User: The target is a response regulatory domain-containing protein from Arcobacteraceae.

Target sequence: MQCLIIEDDNYKSEHLQNILQEYFDLSVEIKTAYKSGLIEALKPKYDFILLDMSMLTFDISSQEKGGRPRHFAGKEIMLQMKRRNVLTPVIIITQFENFGEDTEKINLIDLTKQLKDIGYQGYKKTIFYNMTKNEWQDELIETICSIQGDKK

Starting minibinder: QPSYYSPGLYTVEEARELIAFQYRQLRQLAEQARRTGDPRAEEAYRRQAERKERLFREAKELLAELEAAQ

Folding the sequences together gives this model.
Amino acid sequence: MQCLIIEDDNYKSEHLQNILQEYFDLSVEIKTAYKSGLIEALKPKYDFILLDMSMLTFDISSQEKGGRPRHFAGKEIMLQMKRRNVLTPVIIITQFENFGEDTEKINLIDLTKQLKDIGYQGYKKTIFYNMTKNEWQDELIETICSIQGDKK
Amino acid sequence: QPSYYSPGLYTVEEARELIAFQYRQLRQLAEQARRTGDPRAEEAYRRQAERKERLFREAKELLAELEAAQ
């Protein structure tokens, strides 16, 4: 089983990887920017994708500056996956409840509605990442089990 | 430790956007830490914030370098 994690925060991506490998026998690929994440997400080789909402356009390296921030990068990736008729299951995992330039302009409820309105068939759900509670971890594990069960 | 930002590859406007982006994330982490009331959760948020604080500081240094080069 192969998982793609698209997440720019190393602490969160390592935490997610540790949870997945505790419960499943799987390999994990991690991408940290919009462009590299999108390119990888369009490949038909992953059983599911864990996708954050906000990230920079490009990876930071000696050749690339990271580019502009994208507050809704995860939504943009799902839009492109829909346009390309990709079917890979996507689980949105966000640590934040407010999005955009003013945190009061769009909340998690509004974001979830916008994600559903995309109509991407692979969209499974949005999970709020919380370091102090395990309910979101159980929800994540249950969702992944459901994805694996549908393959039969 | 390599810097995450290179002055030769950014405009002043892009540096300001980076500063605003990192600042909003730090503010949301700080609010989550205050709301939790759990000492273990506060420590976990603090460690995550340390990584974001470095990125914020480097974005401010980037802006200062770009303005000095004018």

Advisor: All structures and effects on binding described here are computed predictions, not laboratory measurements.

User: What does Tyr10Phe/Gln25Leu do to the starting binder?

Advisor: The pair is expected to reduce affinity, so the starting design remains the parent. Binder loop residue Tyr10 hydrogen-bonds to the backbone of target Lys65, while Gln25 in helix 1 rests against target Phe96. Both mutations remove polar groups, but the variant cannot be placed reliably, and neither can be blamed alone.

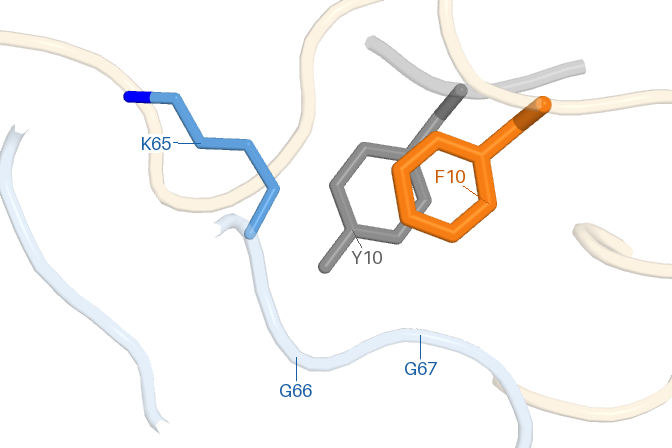
Tyr10Phe near target Lys65, Gly66 and Gly67, with the old side chain gray, the new one orange and target residues blue. Dashes in these pictures mark polar contacts in a single prediction; some don't hold up in repeat predictions, and the text doesn't count them.

User: What about Tyr45Phe in helix 2?

Advisor: Predicted affinity is essentially unchanged, and the parent stays. Either ring lies against target Met131, suggesting that the hydroxyl adds little. Elsewhere, binder Thr36 and Gln48 pick up target Thr132 and Tyr11, respectively, while binder Leu29 leaves target Phe96.

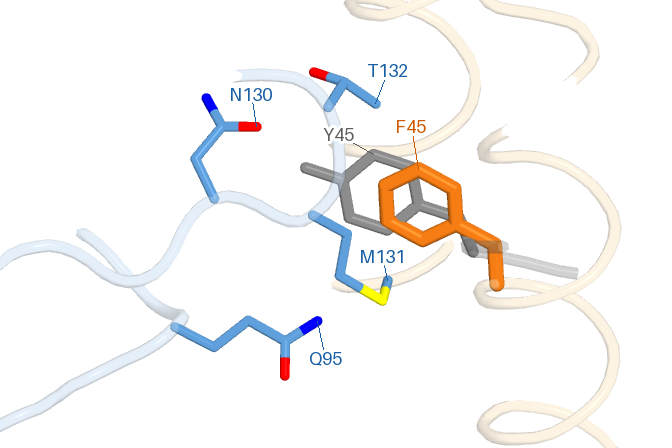
Tyr45Phe beside target Gln95, Asn130, Met131 and Thr132.

User: And Leu9Asn in the loop?

Advisor: This mutation is expected to enhance affinity, and the design becomes the parent. Leu9 touches target Lys65 and hydrogen-bonds to it through its own backbone, whereas Asn9 has no lasting target contact. However, neighboring binder Tyr10 gains hydrogen bonds to target Glu64 and the Gly66 backbone, so the loop may settle more favorably without the leucine.

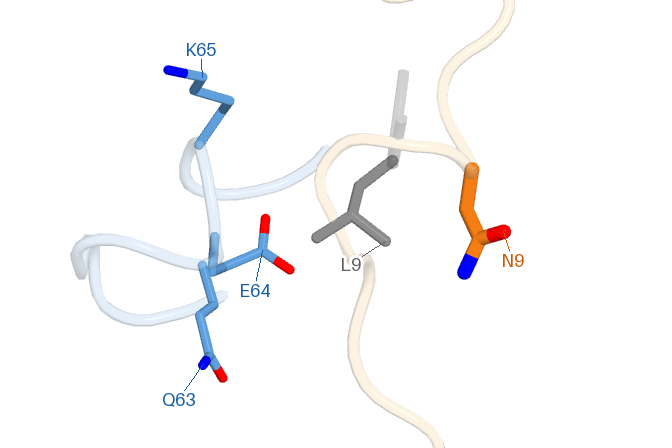
Leu9Asn near target Gln63, Glu64 and Lys65.

User: How does Glu17Asn/Phe21Ile in helix 1 fare?

Advisor: It is expected to reduce affinity sharply and is dropped. In the parent, Glu17 forms a salt bridge with target Arg68, and Phe21 nestles against target Ser54, Met55, Leu56, Pro69 and His71. Losing both the charge and the broad ring plausibly undermines this patch, though there is no dependable model of the new contacts.

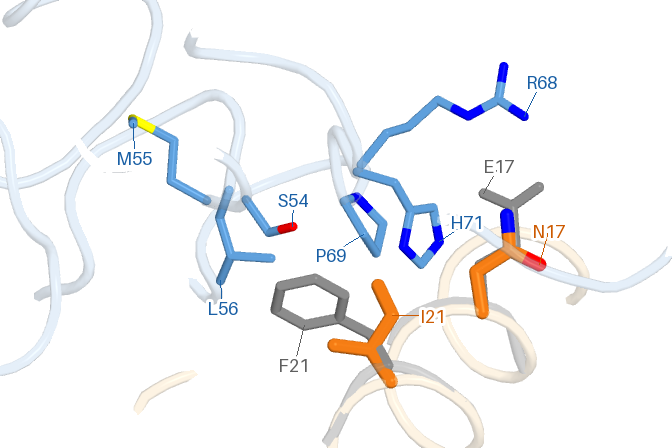
Glu17Asn/Phe21Ile laid onto the earlier design's pose, with target Ser54, Met55, Leu56, Arg68, Pro69 and His71.

User: What happens with Gln48Ala in helix 2?

Advisor: A large reduction in affinity is expected, so the parent keeps Gln48. Its amide hydrogen-bonds to target Asp9 and Gln95. Alanine's methyl group can do neither, and the variant has no convincing bound arrangement, which suggests that these bonds anchor helix 2.

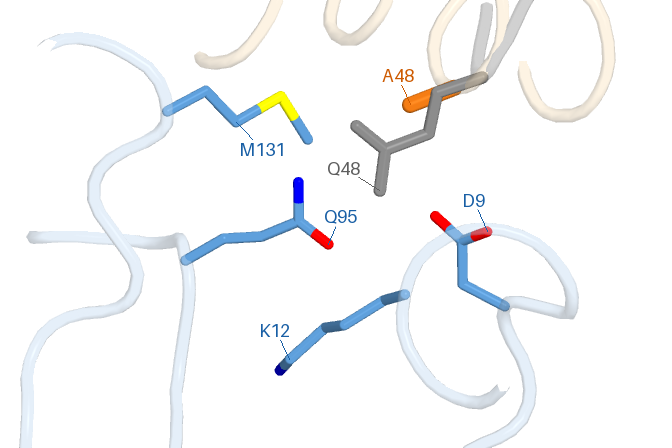
Gln48Ala with target Asp9, Lys12, Gln95 and Met131.

User: What about Gln28Glu in helix 1?

Advisor: It is expected to reduce affinity and is not kept. Both side chains touch target Phe96, but a charged carboxylate may suit that aromatic surface less than a neutral amide. Farther away, binder Tyr10 loses its bonds to target Glu64 and Gly66, although other contacts form.

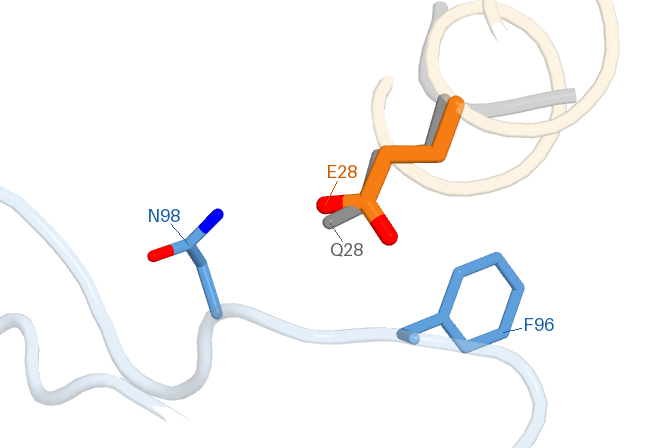
Gln28Glu beside target Phe96 and Asn98.

User: How does Tyr45Leu compare?

Advisor: Leucine is expected to enhance affinity, making this design the parent. It preserves the contact with target Met131, and its smaller, nonpolar side chain may let the helices seat better. Binder Thr36 gains a hydrogen bond to target Thr132 and binder Lys52 a salt bridge to target Asp8, while binder Ala41 loses touch with Thr132.

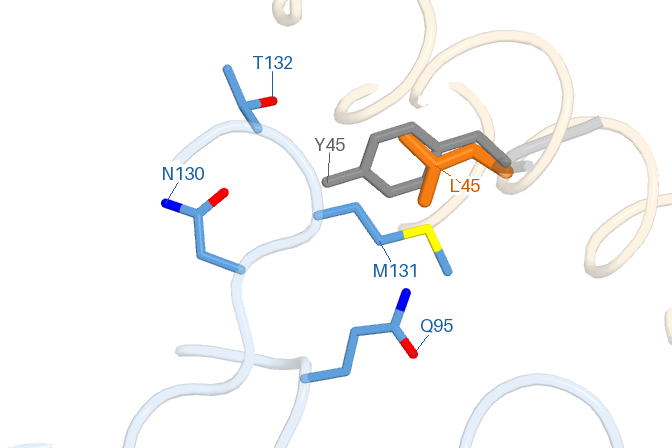
Tyr45Leu beside target Gln95, Asn130, Met131 and Thr132.

User: And Tyr4Gln/Gln22Tyr?

Advisor: Together they are expected to enhance affinity, and both pass into the parent. In the loop, Tyr4 grazes target Ser62 and Gln63, and Gln4 only the latter. In helix 1, Gln22 brushes target Leu56, while the larger Tyr22 also just reaches target Ile60 and Lys65. Binder Lys52 switches from target Asp8 to Asp9. These modest changes do not clearly explain the gain.

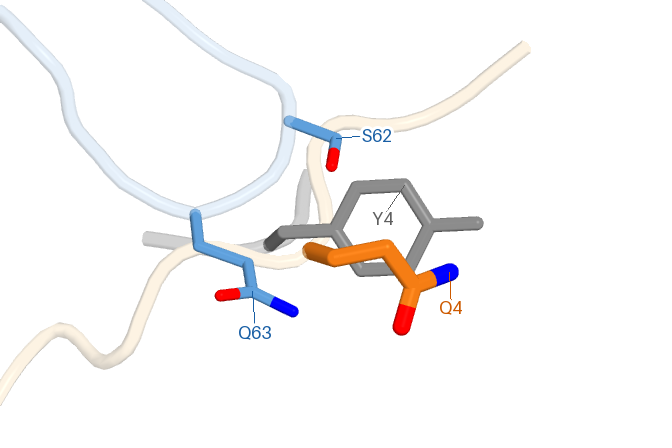
Tyr4Gln near target Ser62 and Gln63.

User: What does Tyr10Phe/Gln48Val do?

Advisor: This design is expected to reduce affinity greatly and is set aside. The parent's Tyr10 hydrogen-bonds to target Glu64 and the backbone of Lys65, Gly66 and Gly67, and its Gln48 to target Asp9 and Gln95. Phe10 still touches target Lys65, and Val48 target Tyr11, but all those bonds vanish. Nonpolar contact seems a poor substitute, though each mutation's share is unknown.

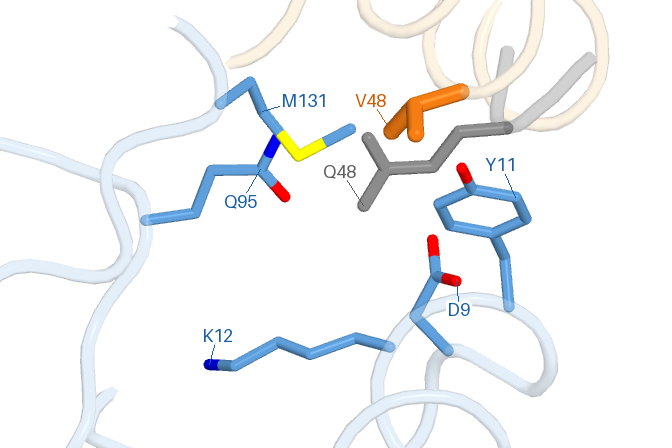
Gln48Val with target Asp9, Tyr11, Lys12, Gln95 and Met131.

User: What about Tyr5Phe in the loop?

Advisor: Reduced affinity is expected, so Tyr5 stays. It lies against target Gln63 and Lys65, whereas Phe5 only skims target Leu56. Binder Tyr10 also loses its bond to target Glu64, and binder Glu58 its salt bridge to Lys65. The hydroxyl may help orient the loop toward this polar stretch.

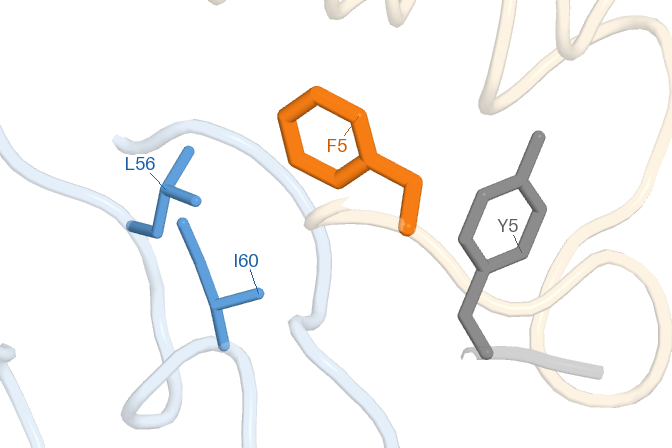
Tyr5Phe with target Leu56 and Ile60, the old binder laid onto the new pose.

User: How does Ser3Gly/Leu18Asn turn out?

Advisor: The pair is expected to reduce affinity, leaving the parent in place. Binder loop position 3 has no persistent target contact either way. Leu18 in helix 1 sits against target Leu56 and Pro69, while Asn18 instead hydrogen-bonds to the backbone of target Gly67. That bond may not repay the lost hydrophobic contact, although glycine's flexibility could also matter.

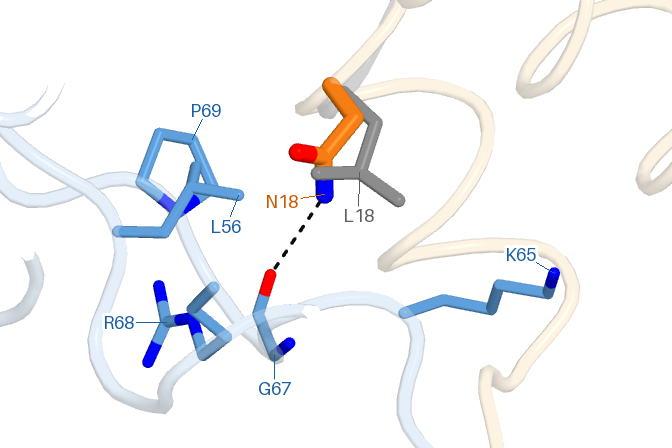
Leu18Asn among target Leu56, Lys65, Gly67, Arg68 and Pro69.

User: And Phe21His/Tyr22Val?

Advisor: A steep reduction in affinity is expected, and neither mutation is kept. The more polar His21 retains target Leu56 and Pro69 but loses Phe21's contacts with target Ser54 and Met55. Val22 lacks even Tyr22's light contacts. The binder shifts, and its Tyr5 leaves target Gln63 and Lys65, so one or both original rings may help hold it in position.

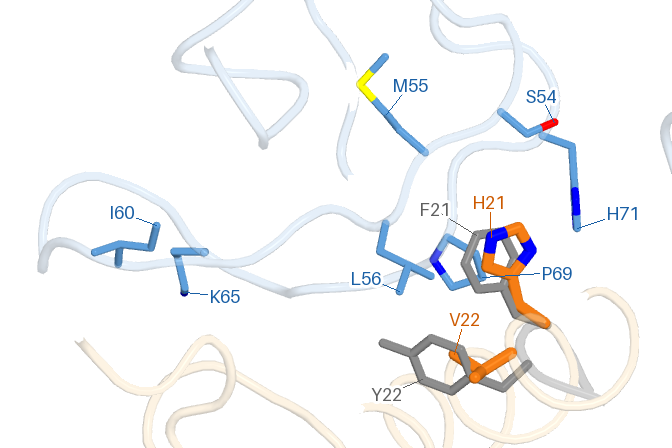
Phe21His/Tyr22Val with target Ser54, Met55, Leu56, Ile60, Lys65, Pro69 and His71.

User: What does the reversal Gln4Tyr do?

Advisor: Affinity is expected to stay about level, and the parent retains Gln4. Glutamine only grazes target Gln63, and tyrosine finds no stable partner. Since undoing this mutation matters so little, Tyr22 probably accounts for the earlier gain from Tyr4Gln/Gln22Tyr.

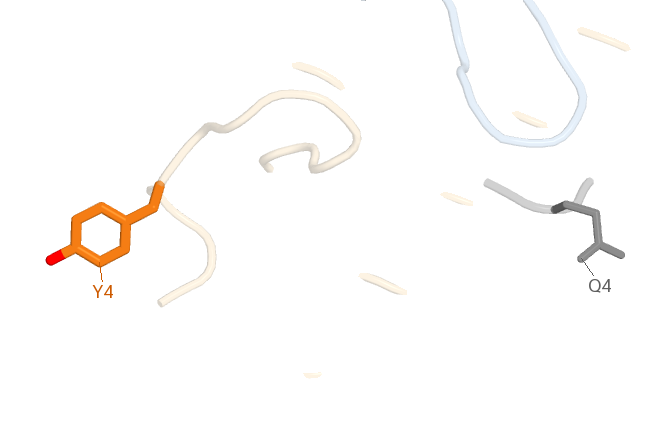
Gln4Tyr, with the old binder laid onto the new pose and no target residue close enough to draw.

User: What about Tyr5Asp/Gln32Tyr?

Advisor: This combination is expected to reduce affinity and is not carried forward. Asp5 trades Tyr5's contacts with target Gln63 and Lys65 for salt bridges to target Lys35 and Arg70. In helix 1, Gln32 hydrogen-bonds to target Gln95, whereas Tyr32 bonds to target Asn130 and the Met131 backbone. Binder Gln25 also leaves target Phe96, so the new bonds may come at the expense of the original fit.

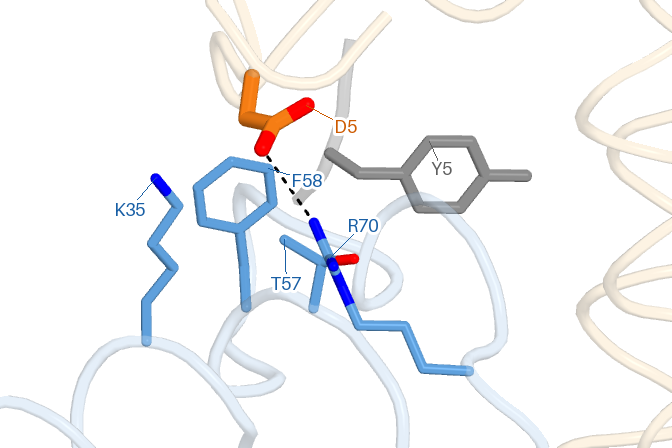
Tyr5Asp with target Lys35, Thr57, Phe58 and Arg70, the old binder laid onto the new pose.

User: How does Glu17Asp compare?

Advisor: No appreciable change in affinity is predicted, and the parent stands. The shorter Asp17 still touches target Pro69 but loses Glu17's salt bridge to target Arg68, suggesting that this bridge is dispensable.

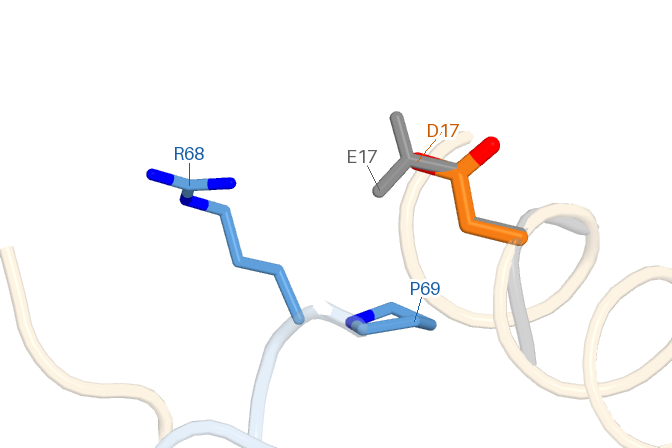
Glu17Asp beside target Arg68 and Pro69.

User: And Phe21Leu/Ala41Ile?

Advisor: It is expected to reduce affinity severely, so the parent is unchanged. Phe21 covers target Ser54, Met55, Leu56 and Pro69, and Ala41 in helix 2 meets target Met131. Leucine may underfill the first site, or isoleucine crowd the second, but the variant's placement is too uncertain to tell.

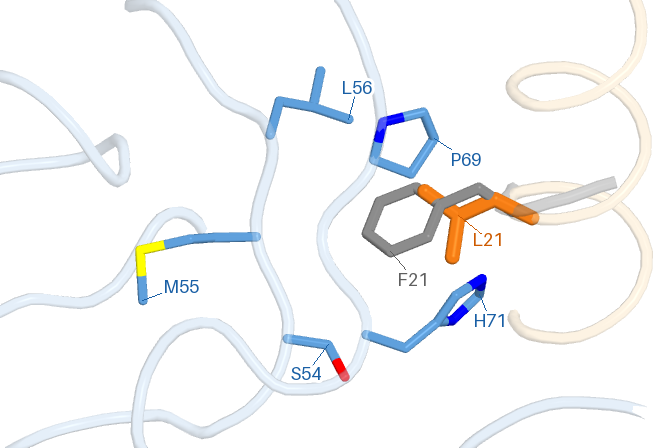
Phe21Leu laid onto the earlier design's pose, with target Ser54, Met55, Leu56, Pro69 and His71.

User: Which design comes out best overall?

Advisor: The one carrying Tyr4Gln/Leu9Asn/Gln22Tyr/Tyr45Leu. Together these mutations are expected to enhance affinity greatly over the start, and the interface is modelled with confidence.

Its sequence: QPSQYSPGNYTVEEARELIAFYYRQLRQLAEQARRTGDPRAEEALRRQAERKERLFREAKELLAELEAAQ

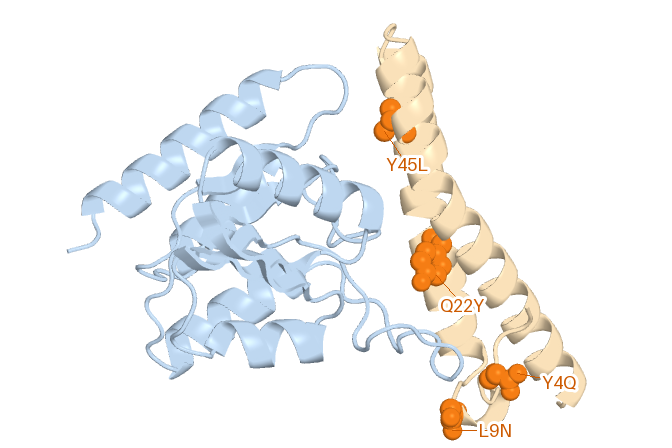
The whole final complex, with the target pale blue, the binder pale orange and side chains that differ from the start as orange spheres.

User: What does this target want from a binder?

Advisor: The predictions favor a hydrophobic center flanked by hydrogen bonds. Binder Phe21 and Leu18 cover the target patch around Leu56 and Pro69, while binder Gln25, Gln28 and Leu29 meet target Phe96. On one side, binder Tyr5 and Tyr10 hold the target loop from Gln63 to Gly67. On the other, binder Gln48 offers an amide to target Asp9 and Gln95, and leucine at position 45 is preferred to an aromatic ring against target Met131. Asn9 and probably Tyr22 help the binder despite little direct contact, and its positions 4 and 17 tolerate the single swaps tried.

Single mutations argue against truncating binder Gln48, placing a negative charge at 28 or removing Tyr5's hydroxyl. Replacing binder Phe21, Tyr10 or Leu18 also looks unfavorable, especially Phe21, though that evidence comes only from paired mutations.